Exploring a minibinder's interface with a cupin protein

The target is a cupin domain-containing protein from Bacillota.

Target sequence: MTTERVEHMAGGQGHALVKRLLDEKQLNGKCKLYAQVTLEPGCSLGYHEHHNESETYYILSGKGIYSDNGTLRMVQAGDVTFTPDGKGHGLTNSGDEDLVFMALIILD

Starting binder sequence: SNRLKKVIKKLKKLAKQIAKAGAEAKKAGDPEKEEQVELLKMMFAALLKNAIKTAKEENFTPEEFAKDLQNVLRQIQDSFQYIMSQ

Computed backbone of the complex, before any changes:
Amino acid sequence: MTTERVEHMAGGQGHALVKRLLDEKQLNGKCKLYAQVTLEPGCSLGYHEHHNESETYYILSGKGIYSDNGTLRMVQAGDVTFTPDGKGHGLTNSGDEDLVFMALIILD
Amino acid sequence: SNRLKKVIKKLKKLAKQIAKAGAEAKKAGDPEKEEQVELLKMMFAALLKNAIKTAKEENFTPEEFAKDLQNVLRQIQDSFQYIMSQ
């Protein structure tokens, strides 16, 4: 498994470091993504909507500002987020440490 | 056409969003809306930090970068002063 550097992920600022944990065969057409993601300070995942899928983040370390369908809140280690079909979200590392989280996309 | 131009555009858009959200929060007198404004300001600070990194990576000219950044910072300062005066 290798960590991919994705510039401007979902239209965000800077880059995300994406470590994909399962390959397409293992995901078996049920999930689009299961990855550990790192946002360095000042980086973000851009606000985006999900269609015919849902996405969950599980925050492993650090803290950031999460946009939950347009409403902002702080997230930190131990927090879980869920974006259902038809809603959007974004995540910004506003801190001085890496923000590390698990990302899971389940297909409808 | 450059990554820096895109970042400056995002900073300008966010500055306008902060000003609008600030006016709405003050009008409503709603603590939850006021918290949203503060989180937007924190997001702006993070985006600004990354803009500085991007300018460094694109071998920006100090004159061009400073001018664009000063304009954005002035817009932010004016917006904050307006909000604080309401």

All structures and binding outcomes here are computed predictions, not laboratory measurements.

What does Leu39Tyr + Met42Thr + Lys53Thr in the binder's second helix do to the starting design, our initial reference?

Result: The candidate underperforms badly in silico, with no reliable bound arrangement. Leu39 originally rests against target Ile65, Leu72, Arg73 and Met74, and Met42 against Met74, while Lys53 only grazes Glu40. Disturbing the largely hydrophobic patch may be responsible, though the substitutions cannot be separated.

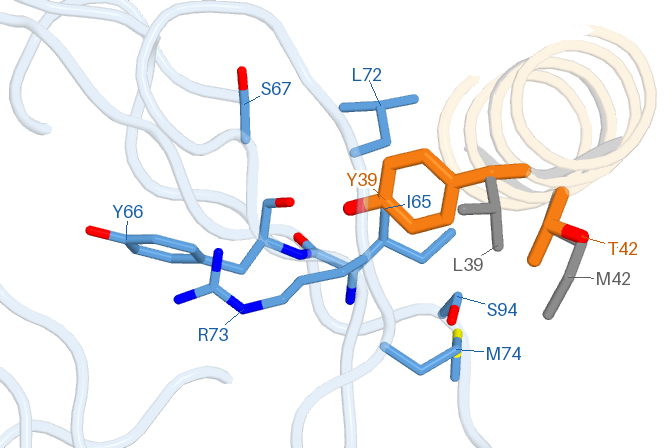
Leu39Tyr + Met42Thr overlaid on the earlier pose, with old side chains gray, new ones orange, and target residues, including Ile65, Leu72 and Met74, blue. These views use one predicted model apiece and draw its polar contacts as dashes; some don't hold up in repeat predictions, and the text doesn't count them.

How does Gln36Trp, earlier in that helix, fare?

Result: It heavily underperforms the reference. Gln36 touches target Leu72 and hydrogen-bonds to its backbone, whereas the tryptophan candidate cannot be placed with confidence. The ring may be too bulky here.

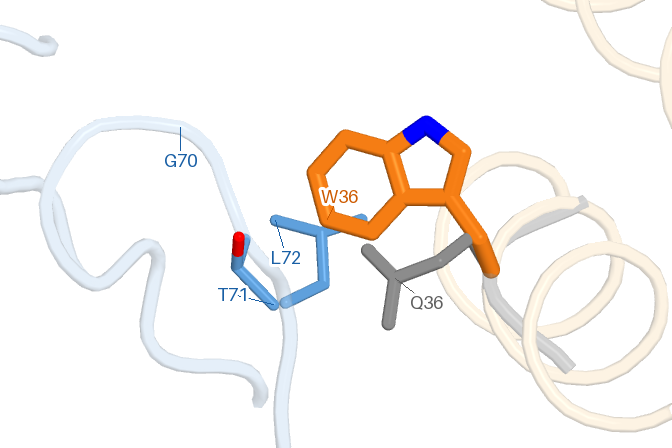
Gln36Trp overlaid on the earlier pose, beside target Gly70, Thr71 and Leu72.

What happens with Lys53Met?

Result: Predicted performance holds level. A glancing contact with target Glu40 becomes one with Pro41, suggesting a peripheral position whose charge matters little.

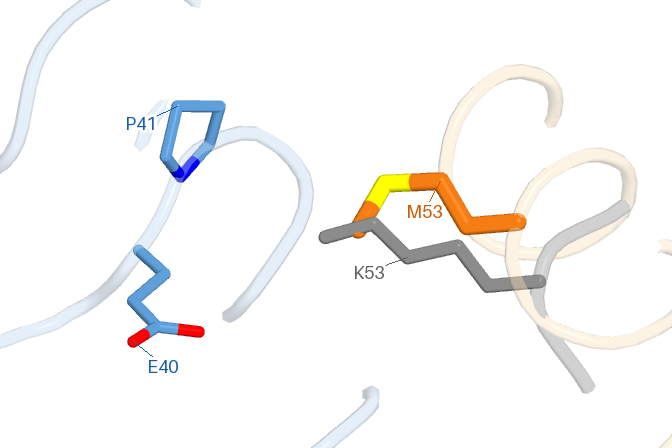
Lys53Met with target Glu40 and Pro41.

What about Lys49Pro, a turn away?

Result: The candidate underperforms by a wide margin in silico. Lys49 forms a salt bridge with target Asp96; with proline, no dependable pose emerges. Proline lacks a backbone amide hydrogen and probably disrupts the helix.

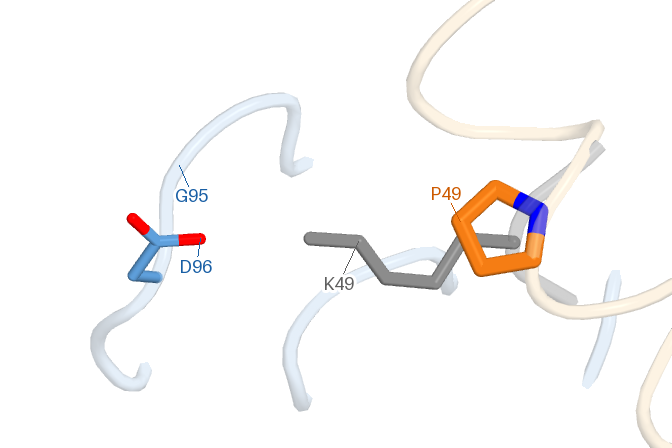
Lys49Pro overlaid on the earlier pose, near target Gly95 and Asp96.

How does the first helix respond to Lys10Gln?

Result: This roughly ties the reference. Lysine hydrogen-bonds to the backbone of target Gly11 and Gly12, while glutamine merely brushes Gly11 and Gln13, so those bonds appear dispensable.

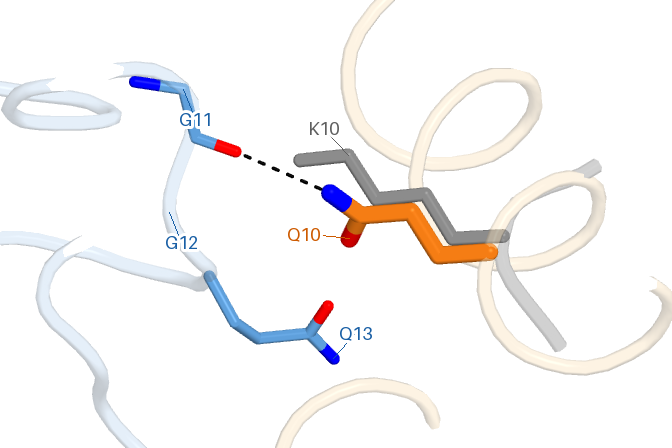
Lys10Gln with target Gly11, Gly12 and Gln13.

What comes of Gly22Ala + Leu47Met + Tyr82Phe, one substitution in each helix?

Result: The candidate outperforms in silico and becomes the reference. Met47 lies against target Gln13, as leucine did, and positions 22 and 82 make no lasting target contact before or after. Alanine may steady the first helix, but no substitution can be credited individually.

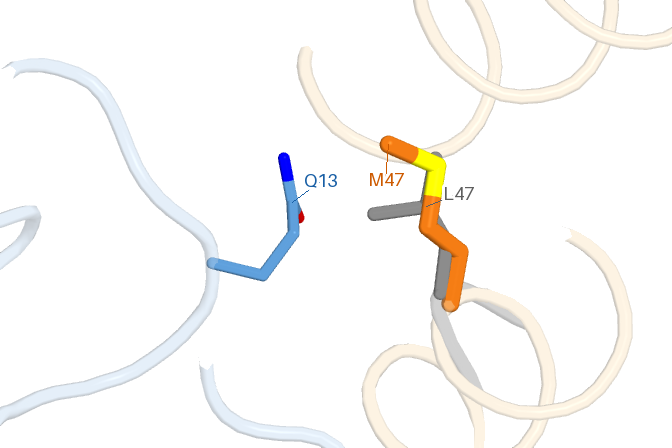
Leu47Met with target Gln13.

Does Lys67Glu, a charge reversal in the third helix, matter?

Result: It performs on a par with the reference. Neither side chain engages the target consistently, which probably explains the tolerance.

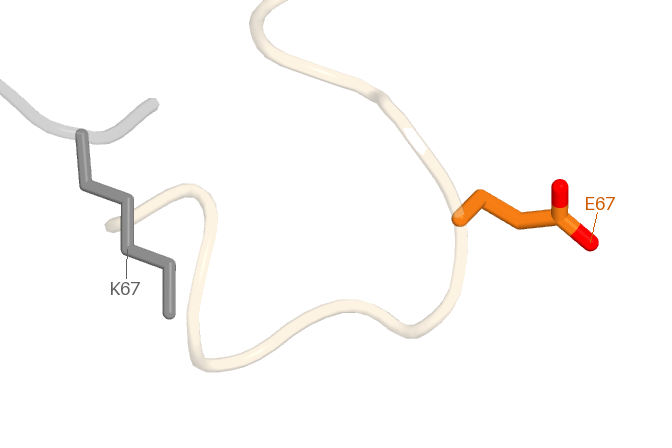
Lys67Glu, with the old binder overlaid on the new pose and no target residue close enough to draw.

What follows from Val7Leu in the first helix?

Result: It underperforms in silico. Both residues only skim target Gln13, but binder Asn50 loses contact with target Gly42, and binder Lys53 loses a salt bridge that the current reference makes with Glu40. The larger side chain may nudge the neighbouring helix.

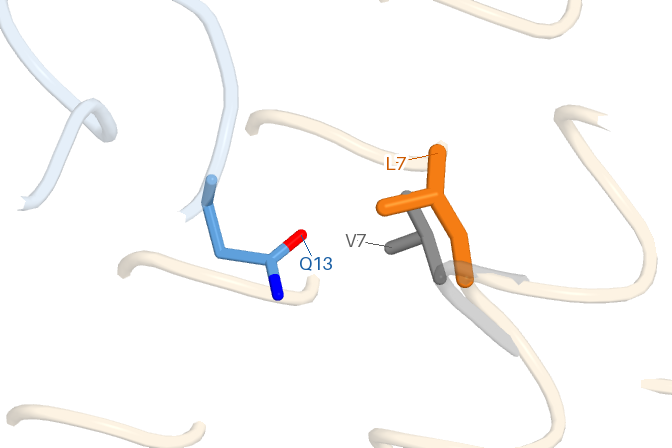
Val7Leu with target Gln13.

What does Pro31Lys, near the start of the second helix, do?

Result: This candidate greatly outperforms in silico and is carried forward as the reference. Neither residue holds a target contact, yet the pose shifts. Binder Met43 and Met47 gain packing against target Thr92, and Asn50 gains a hydrogen bond to target Gln13. Binder Lys10, Leu40 and Lys49 give up interactions with Gly11, Leu72 and Asp96, respectively. Replacing proline may let the helix settle differently on the target.

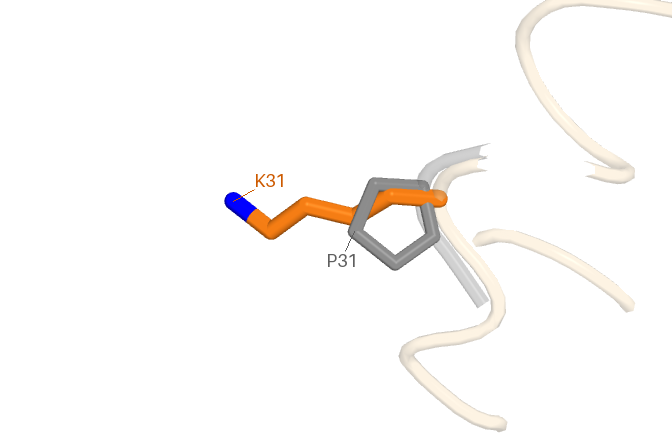
Pro31Lys, with no target residue close enough to draw.

How does Gln36Glu + Met47Leu + Ile83Leu compare?

Result: It falls far short of the reference. Glu36 lacks glutamine's hydrogen bond to the backbone of target Leu72, and Leu83, in the third helix, loses isoleucine's packing on that residue. Leu47 still meets target Gln13 and Thr92. A looser fit around Leu72 is a plausible cause, though the effects are entangled.

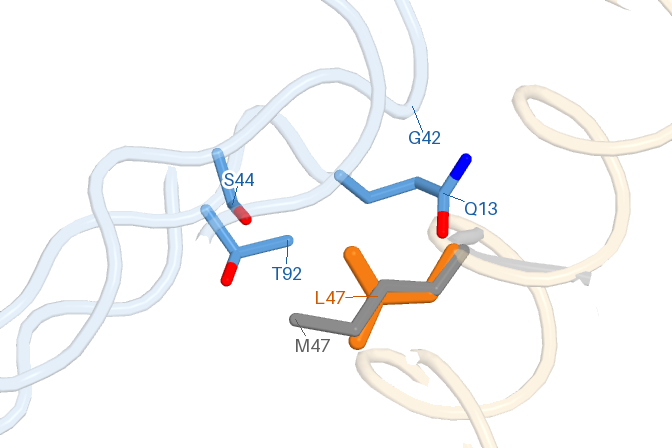
Met47Leu with target Gln13, Gly42, Ser44 and Thr92.

What is the effect of Val72Lys in the third helix?

Result: In silico, it underperforms sharply. Lysine presses against target Gln13, which valine hardly reaches, while binder Met43 and Met47 lose target Thr92 and Met42 loses Met74. Despite gains elsewhere, the long, charged side chain may unseat the second helix.

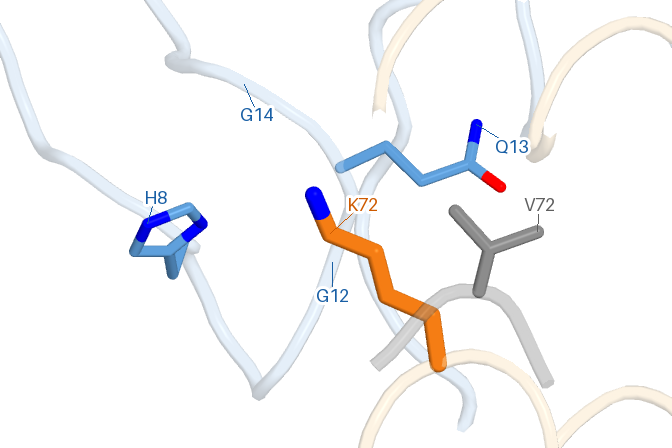
Val72Lys with target His8, Gly12, Gln13 and Gly14.

And Ala51Leu in the second helix?

Result: The prediction scarcely changes. Either residue just grazes target Gln13. Binder Glu58 and Asp68 lose polar links to target Arg5 and Gln13, perhaps offset by new contacts from binder Val72 and Gln75.

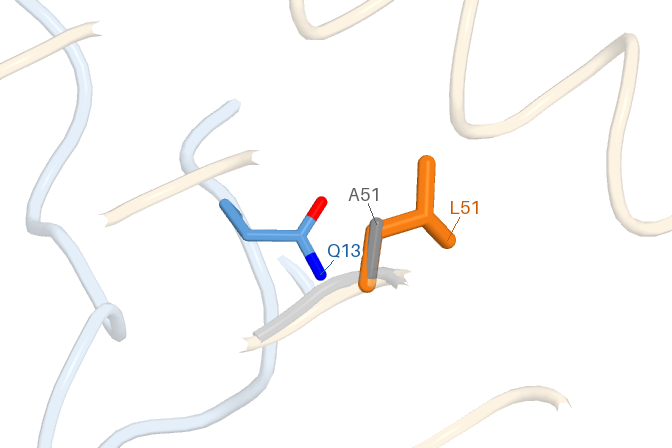
Ala51Leu with target Gln13.

Where does Ala23Lys + Met47Ile + Phe82Tyr land?

Result: About level with the reference, which stays. Position 23, in the first helix, remains off the interface, and Ile47 preserves packing on target Gln13 and Thr92. Tyr82 keeps phenylalanine's contact with target Gly70 and adds a hydrogen bond to the Asn69 backbone.

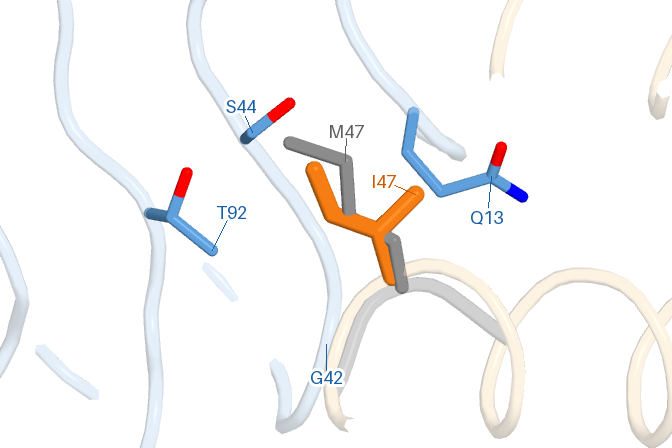
Met47Ile with target Gln13, Gly42, Ser44 and Thr92.

What happens with Leu39Phe + Ala46Arg + Arg74Ala?

Result: The combination underperforms severely in silico. Phe39 keeps target Leu72 but trades Arg73 and Met74 for Ile65 and Thr92. Arg46 hydrogen-bonds to the backbone of target Gly11, a bond that position 74 in the third helix loses. These exchanges suggest a displaced binder, without singling out a cause.

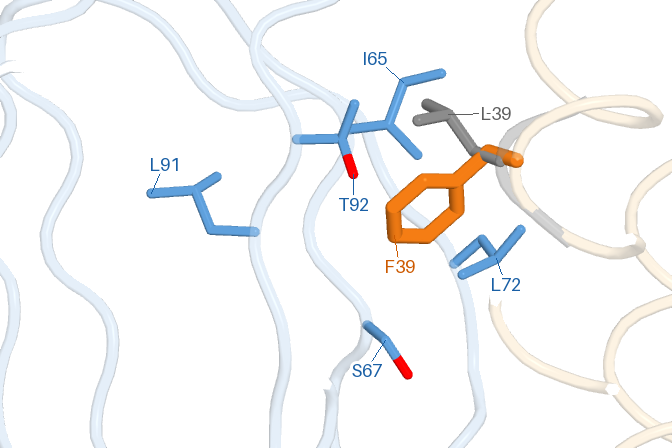
Leu39Phe near target Ile65, Leu72 and Thr92, with the old binder overlaid on the new pose.

How about Leu40Val + Asn50Tyr + Val72Glu?

Result: It underperforms the reference. Position 40 stays at the fringe of target Leu72. Tyr50 spreads over target Gln13, Gly14, Gly42 and Cys43 but lacks asparagine's hydrogen bonds to Gln13 and the Pro41 backbone. Glu72 leans on Gln13, and binder Met43 and Met47 lose Thr92, echoing Val72Lys. Either the missing bonds or crowding could contribute.

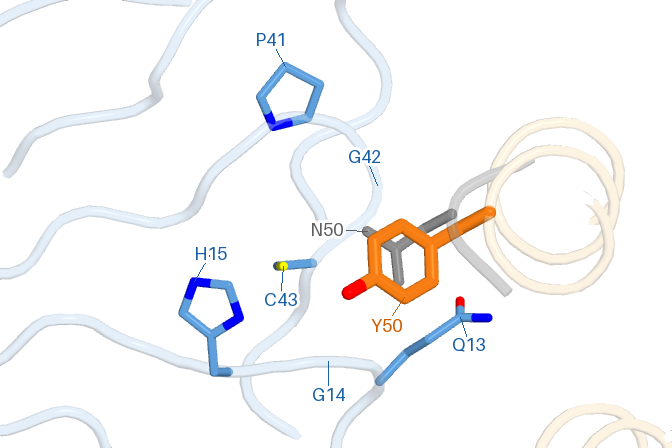
Asn50Tyr with target Gln13, Gly14, Pro41, Gly42 and Cys43.

What does Ala46Tyr do alone?

Result: It roughly matches the reference in silico and is not kept. Alanine lightly touches target Gly42, Asn93 and Ser94; tyrosine covers Ser94 and Gly95 and hydrogen-bonds to Asp96. Binder Met42 loses target Met74, possibly cancelling the gain.

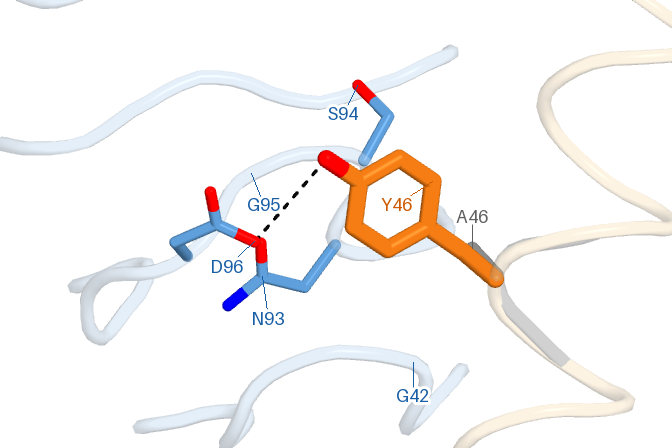
Ala46Tyr with target Ser94, Gly95 and Asp96.

How does Gln36Ser + Lys49Arg + Asp68Asn fare?

Result: It comes out about even, leaving the reference unchanged. Ser36 loses the backbone hydrogen bond to target Leu72, but binder Leu40 now packs there and may compensate. Position 49 stays marginal, and Asn68 retains aspartate's hydrogen bond to target Gln13.

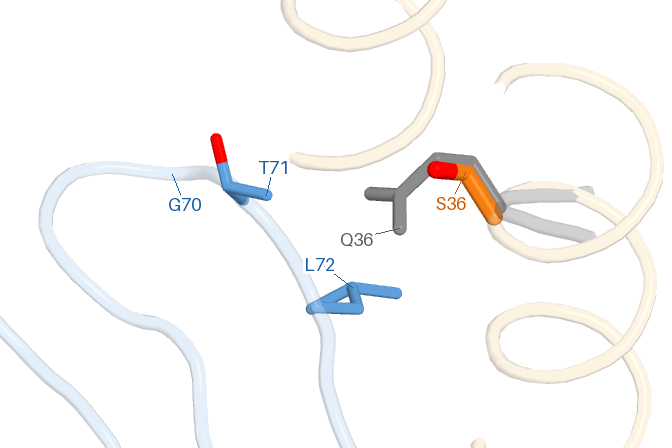
Gln36Ser with target Gly70, Thr71 and Leu72.

The best design carries Gly22Ala + Pro31Lys + Leu47Met + Tyr82Phe. It far outperforms the start in silico, with a confidently predicted interface.

Final binder sequence: SNRLKKVIKKLKKLAKQIAKAAAEAKKAGDKEKEEQVELLKMMFAAMLKNAIKTAKEENFTPEEFAKDLQNVLRQIQDSFQFIMSQ

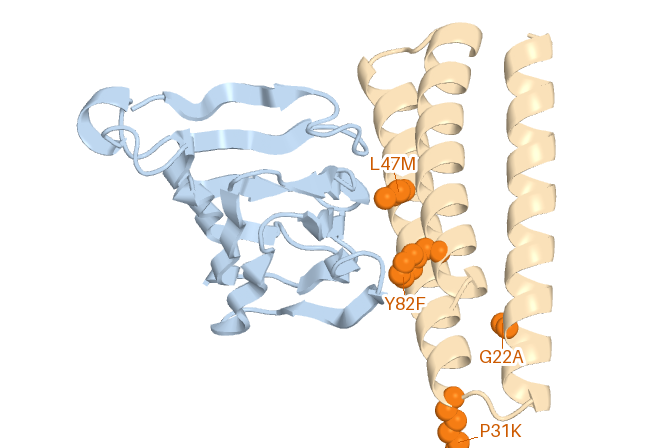
The final complex, with the target pale blue, the binder pale orange and the substituted side chains as orange spheres.

The predictions favor aliphatic or methionine side chains at binder positions 39, 42, 43 and 83, covering target Ile65, Leu72 and Met74, with an aromatic ring at 82 over Gly70. They also favor Met43 and Met47 reaching target Thr92, with isoleucine apparently acceptable at 47.

Polar binder residues complete the modelled interface: Asn50 and Asp68 (or asparagine) bond to target Gln13, Asn71 and Arg74 to the Gly12 and Gly11 backbone, Gln75 to Ser44, and Glu58 to Arg5. Position 36 seems to suit a modest, neutral polar residue. Away from the contacts, lysine is strongly preferred to proline at 31.

The predictions argue against tryptophan at 36, proline at 49, lysine at 72 and leucine at 7. Aromatics at 39 or 50 and glutamate at 36 or 72 also look unfavorable, though that evidence comes only from combined substitutions.